# Substitutions in a minibinder against a Marinimicrobia arsenate reductase

The target was a glutaredoxin-dependent arsenate reductase, or possibly one domain of it, from a Marinimicrobia bacterium. The site covered part of its β-sheet and the neighboring helices and loops.

Target sequence: MQLLRDSNIDPNIVNYLTEPLNVQLLKSISKKLGVKPSTWIRKNENEYKINNINEIINDDDQLYLAMIKFPKIIERPIVTRGNSAIIGRPPESVMKLIY

Starting 88-residue binder: QNLPAPGEPLPIHIYFNLNEDEDEENEPPPEINGPGPPYVQDFIGVLKLLIKVTKSKKMKRRLRRYIRAVRKAYRDGDEEALRKLRLQ

Computed backbone of the complex, before any changes:
Amino acid sequence: MQLLRDSNIDPNIVNYLTEPLNVQLLKSISKKLGVKPSTWIRKNENEYKINNINEIINDDDQLYLAMIKFPKIIERPIVTRGNSAIIGRPPESVMKLIY
Amino acid sequence: QNLPAPGEPLPIHIYFNLNEDEDEENEPPPEINGPGPPYVQDFIGVLKLLIKVTKSKKMKRRLRRYIRAVRKAYRDGDEEALRKLRLQ
């Protein structure tokens, strides 16, 4: 593995419970992750269960709206860089964005 | 999307949620109170990785200060502090 010292990092930290989300941003994140929103929704969250989100799991646009309405169902942390993103669980996965 | 020119800093966005869900489990885990809130430990782990890779001493200090503030607010259950924290 090459040394990790090459990056000039300029992080922007977004707490999405206090800053507005929108469908365009969520779609951009899903595209950068390379997966559908059904892949990065937290299905064990109480809000997923009591709001019957399983019934819309195959409708990406409704999932994005559900993420806006119930932000706690969004998997986190999500790290994006340019056209790529990764879930920082475990945190070491983020090294793929740096290289 | 277009990447910055070679040699320019690449912006990194970290989307997270530090506010906890209502926890219905009998006993909280050592790292996090219940399933579903952001994994504070994973979020801090990402920040520590950024500290290791950034060349900027100023950015390292900012990130370390931010981590300390997050840990204090989380330990104290200070939801207002968690809500207000920003990387300055």

However plausible they look, the structures and binding effects here were all computed, and none was measured. Each variant changed only the binder and was compared with the baseline, the best design up to that point. Substitutions were carried forward only when the variant ranked better.

## R to M at position 83

Predicted binding was essentially unchanged. Binder R83, in the third helix, rested against target T18, and methionine did the same. A long, flexible side chain apparently served here with or without a charge.

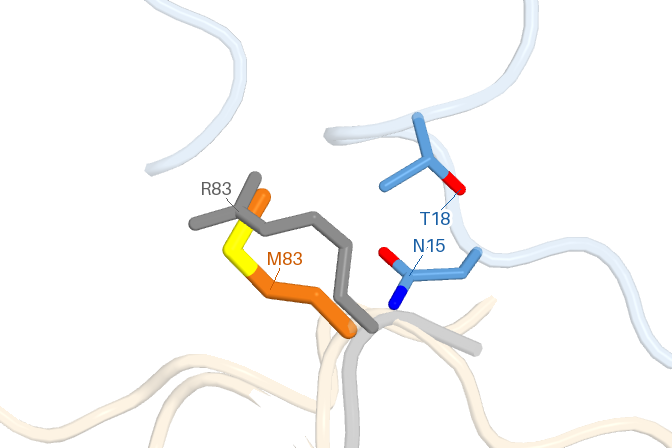
R to M at position 83 near target N15 and T18, with the old side chain gray, the new one orange and target residues blue. Each close-up shows one of several predicted models, with close polar atoms joined by dashes; the text counts only contacts that most of the models share.

## R to I at position 86

This variant was far less likely to bind, by the model, and had no reliable placement on the target. The original arginine, in the binder's terminal loop, only grazed target T18 and E19. Such light contacts did not explain so large a loss.

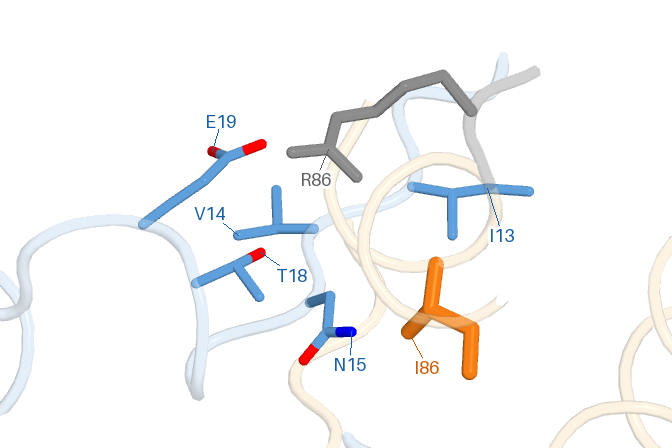
R to I at position 86, overlaid on the baseline pose, near target N15, T18 and E19.

## I to Q at position 14 and F to Y at position 16

The pair ranked far worse, leaving no trustworthy pose. Binder I14, in the strand, had made backbone hydrogen bonds with target N12 and V14 while packing against V79. Binder F16 had continued the pairing with target V14 and Y16 and leaned on P77. Both substitutions added polarity at hydrophobic contacts, a possible cause, but their effects could not be separated.

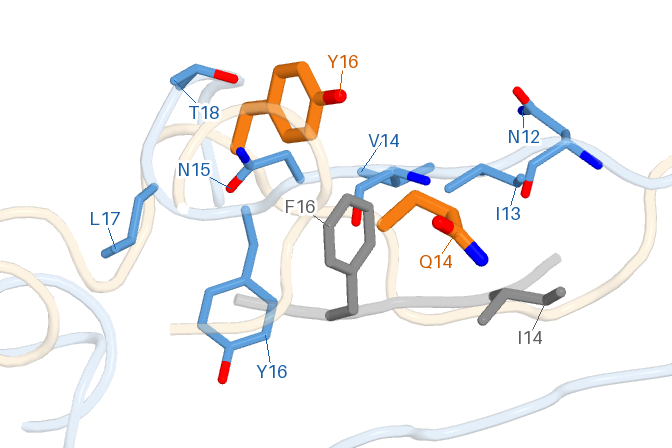
I to Q at position 14 and F to Y at position 16, overlaid on the baseline pose, beside target N12 through T18.

## I to E at position 14

Computed binding went down sharply, and the model could not settle on a complex. This time position 14 changed alone. Glutamate can make the same backbone bonds as isoleucine, but it favors strands less and is costly to bury against a residue like target V79. A need for a nonpolar strand former would fit the glutamine result too.

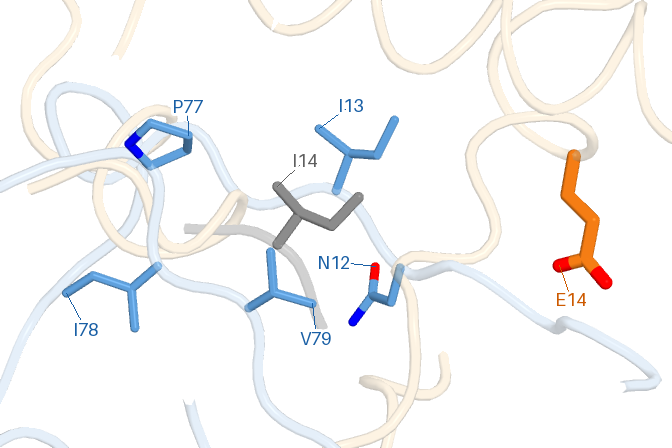
I to E at position 14, overlaid on the baseline pose, near target N12, I13, P77 and V79.

## L to Q at positions 50 and 87

Predicted binding was much weaker, with no dependable pose. Binder L50, in the first helix, had covered target I9, and binder L87, near the chain's end, had covered target P11. Glutamine's polar amide is a poor partner for either, although one substitution may have caused most of the loss.

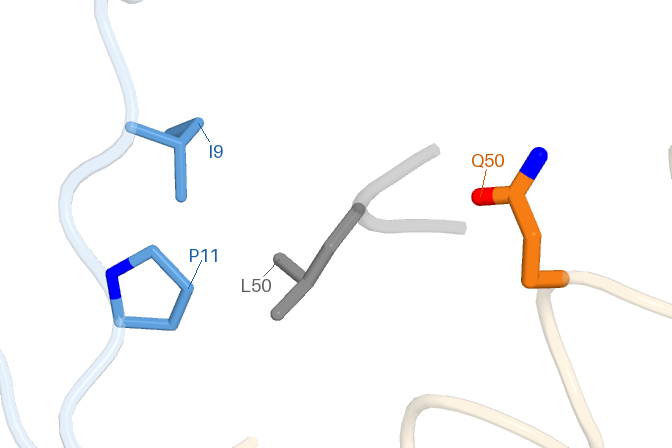
L to Q at position 50, overlaid on the baseline pose, near target I9 and P11.

## P to N at position 11 and E to K at position 20

This variant was predicted to bind more tightly and became the baseline. Like the proline, binder N11 only brushed target D10, T80 and R81, while K20 gave up the glutamate's hydrogen bond between its backbone and target K72. The gains appeared next to position 11: binder L10 reached target I98, and binder I12 packed against target P11 and V79. Proline lacks a backbone NH and fits poorly within strands, so removing it may have helped, though a contribution from K20 could not be excluded.

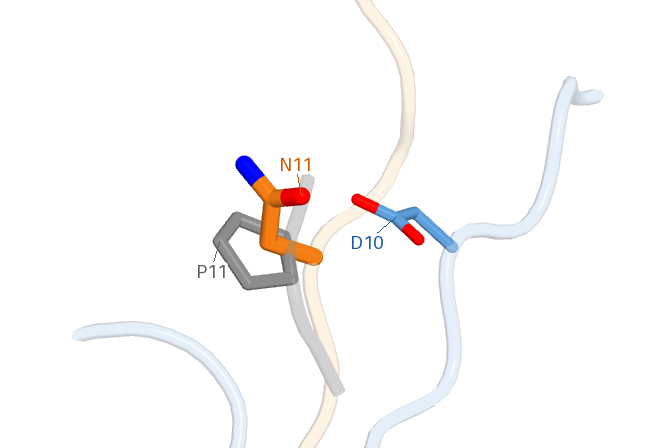
P to N at position 11 near target D10.

## E to D at position 25 and F to N at position 43

Computed binding went down. Binder F43, in the first helix, had packed against target I13 and P77, whereas asparagine only skimmed R76 and P77. In the binder's loop, D25 lost a faint contact with target N44. The pose also moved, costing the backbone bonds to target N8 and D10 while bringing binder P4 and E8 onto target R81. Losing the aromatic ring seemed the likelier cause, but it was not tested alone.

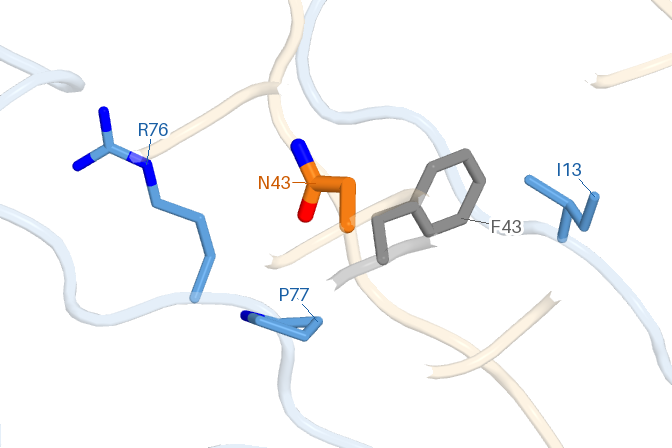
F to N at position 43 near target I13, R76 and P77.

## H to I at position 13

The variant ranked better and took over as the baseline. Binder H13 had contacted target N12 and paired through its backbone with target T80. Isoleucine instead paired with target I78 and packed among Y16, I29 and I78, roughly where binder Y15 had started.

In effect, the binder strand slid by two residues. Its L10 left target N8, while its P4 settled against target R81 and L97 and its E8 bonded to R81. A hydrophobic strand former may have encouraged this register, and the predicted gain may have come from the whole rearrangement.

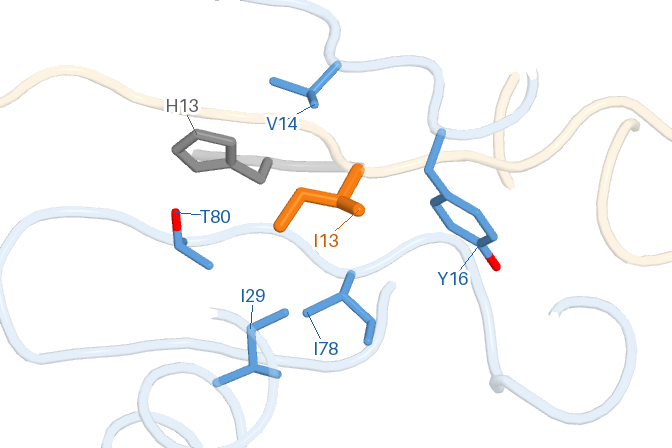
H to I at position 13, with the old binder overlaid on the new pose, near target V14, Y16, I29, I78 and T80.

## I to P at position 13 and Y to H at position 15

These substitutions were predicted to make binding far weaker. Binder P13 lost the backbone pairing with target I78 and packed only on T80. Binder Y15 had lain against target Y16, L17, P71 and R76, but the smaller histidine made just glancing contacts, and the pose shifted. Proline's missing NH probably disrupted the pairing, though the lost tyrosine could also have mattered.

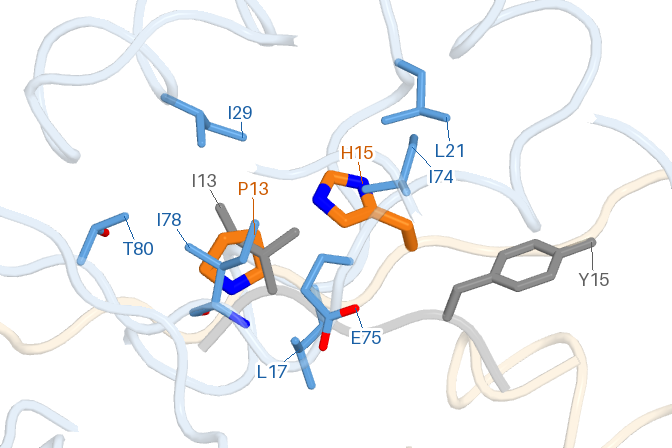
I to P at position 13 and Y to H at position 15 near target L17, I29, I78 and T80.

## F to W at position 43 and L to K at position 49

By the model, this variant was much less likely to bind, and no convincing complex emerged. Binder F43 had sat on target I13 and P77, and binder L49 on target P91, E92 and M95. Tryptophan may have been too bulky, or lysine's charge unwelcome on a mostly nonpolar patch, despite the nearby E92.

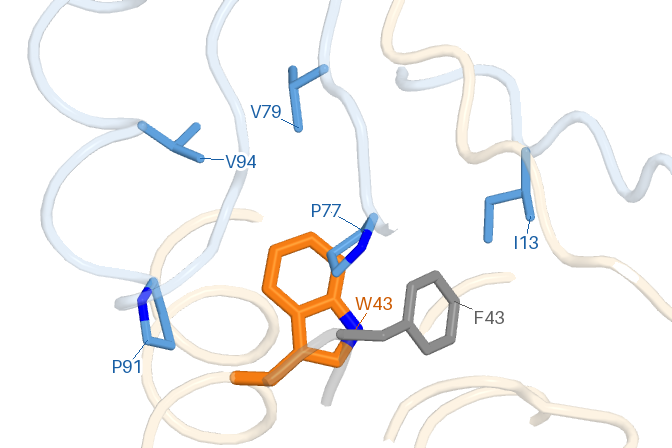
F to W at position 43, overlaid on the baseline pose, near target I13, P77, V79, P91 and V94.

## K to S at position 84

The ranking stayed about level. Neither lysine nor serine at this spot in the binder's third helix made lasting contact with the target, which probably explained the tolerance.

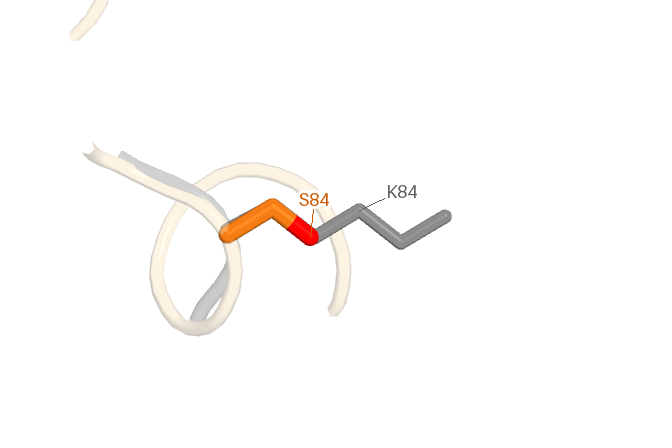
K to S at position 84, with no target residue close enough to draw.

## I to H at position 13 and D to G at position 23

Predicted binding was stronger, making this the new baseline. Histidine returned to position 13, but the strand stayed in its shifted register. Binder H13 kept isoleucine's contacts, added packing on target V14 and T80, and hydrogen-bonded to target Y16 and T80. Its polar ring appeared to suit this partly polar pocket, which it had not occupied in the starting pose.

Glycine also removed the negative charge that binder D23 had held near target E45, presumably easing repulsion. Binder Y15 gained contact with target K72, while binder L50 lost its packing on target I9 and P11. Either substitution, or both, could have driven the improvement.

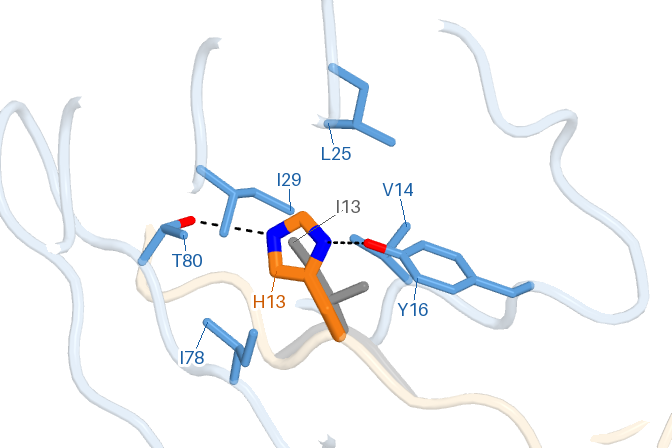
I to H at position 13 among target V14, Y16, L25, I29, I78 and T80.

## L to F at position 10 and N to T at position 11

Computed binding hardly moved. Binder F10 kept the leucine's packing on target V79 and R81 and extended to I9, P11, V94 and I98, but lost the backbone bond to D10. Binder T11 still paired with target T80, trading a hydrogen bond to N12 for packing on N12 and V14. The gains and losses may have canceled.

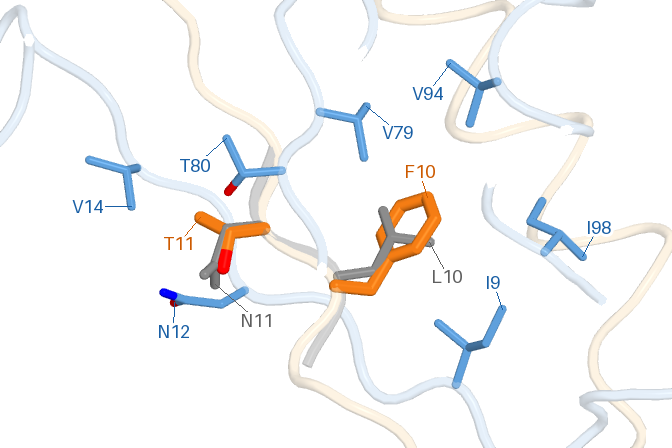
L to F at position 10 and N to T at position 11 near target I9, N12, V14, V79, T80, V94 and I98.

## D to E at position 21 and E to Q at position 27

This variant was about as likely to bind as the baseline, by the model. Binder D21 had formed a salt bridge with target K72, which the longer glutamate only brushed. Position 27 had no persistent contact either way. That loop salt bridge seemed to contribute little.

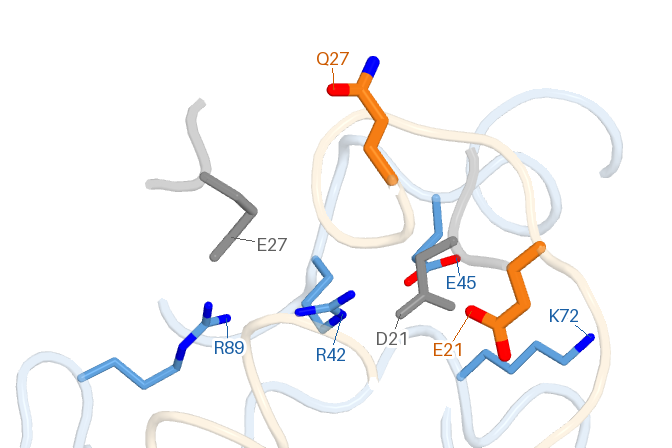
D to E at position 21 and E to Q at position 27, with target R42, E45, K72 and R89.

## P to R at position 9 and R to Y at position 83

The pair ranked about the same as the baseline. Where binder P9 had made only light contacts, arginine formed a salt bridge with target D10 and packed on N12. Binder Y83 kept the packing on target L17 and T18 but lost arginine's hydrogen bond to the L17 backbone. The added charge pair brought no net predicted gain in this combination.

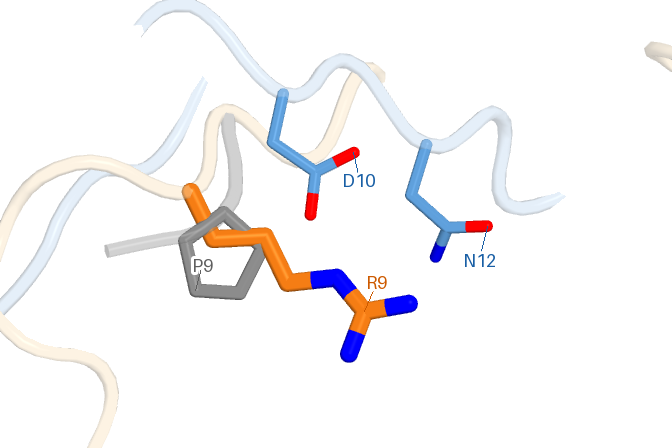
P to R at position 9 near target D10 and N12.

## P to R at position 38

The variant was predicted to bind more weakly. Binder P38, in the first helix, had only just reached target R89. Arginine put another positive charge there, so repulsion was a reasonable explanation. Elsewhere, binder Y15 lost its packing on target L17.

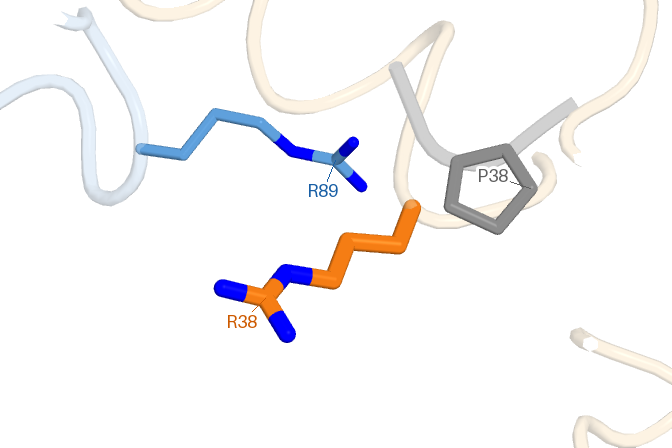
P to R at position 38 near target R89.

## L to E at position 10 and M to W at position 59

Computed binding dropped steeply. Binder E10 formed a salt bridge with target R81 but lost the leucine's packing on V79. Binder W59, in the second helix, kept methionine's contact with target P11 and added a hydrogen bond to D10. The strand slid back toward its starting register, with position 10 again pairing with target N8. A charge at this hydrophobic contact may have displaced it, though tryptophan's bulk was another candidate.

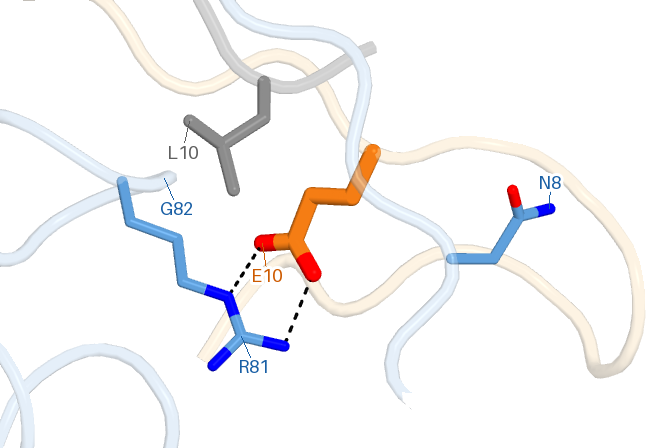
L to E at position 10, with the old binder overlaid on the new pose, near target N8, R81 and G82.

## L to N at position 47

Predicted binding was far weaker. Binder L47, in the first helix, had packed against target I13, which asparagine hardly reached. Binder I12 also lost contact with that residue, and binder L10 with target V79. The leucine probably supported a hydrophobic cluster joining the binder's helix and strand to the target.

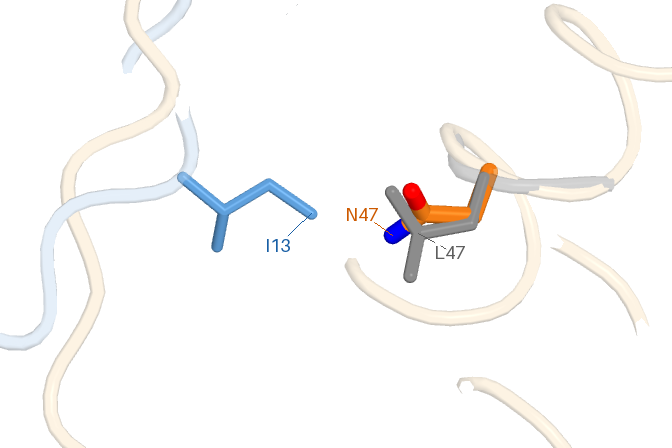
L to N at position 47 near target I13.

## What the predictions favor for this target

The best design came from I to H at position 13 with D to G at position 23. It ranked far better than the start and had a confidently modelled interface. Its net substitutions were P to N at position 11, E to K at position 20 and D to G at position 23, with H13 restored in a new environment.

Final binder: QNLPAPGEPLNIHIYFNLNKDEGEENEPPPEINGPGPPYVQDFIGVLKLLIKVTKSKKMKRRLRRYIRAVRKAYRDGDEEALRKLRLQ

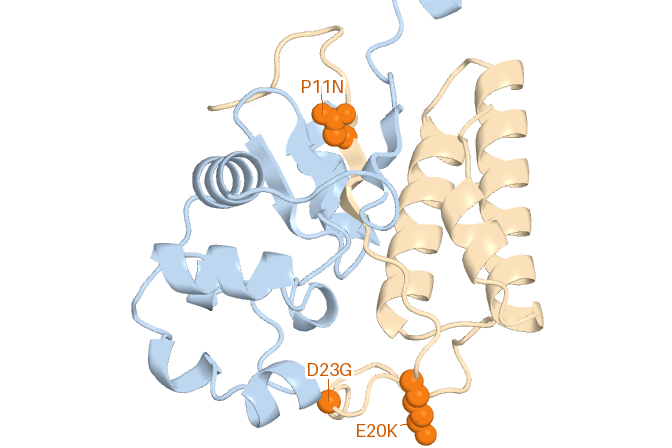
The final complex, with the target pale blue, the binder pale orange and side chains that differ from the start as orange spheres.

The predictions favored a binder strand, positions 10 to 14, pairing with target D10 to Y16 on one side and I78 to T80 on the other. Nonpolar residues at 10, 12 and 14 suited the surface around target I13, P77 and V79. Position 13 accepted isoleucine, while the best design used histidine to combine packing with hydrogen bonds to target Y16 and T80.

The binder's first helix supplied a hydrophobic face, with F43 and L47 on target I13 and V46, L49 and V53 along target P91 to I98. Leucine at 47 and isoleucine at 14 had direct support from single substitutions, as did arginine at 86, for unclear reasons. Binder positions 9, 21, 27, 83 and 84 tolerated the substitutions tried.

The modelled results argued against polar or charged residues at the hydrophobic contacts and against positive charge near target R89. More tentatively, since those substitutions came in pairs, they also disfavored proline within the pairing strand and negative charge near target E45.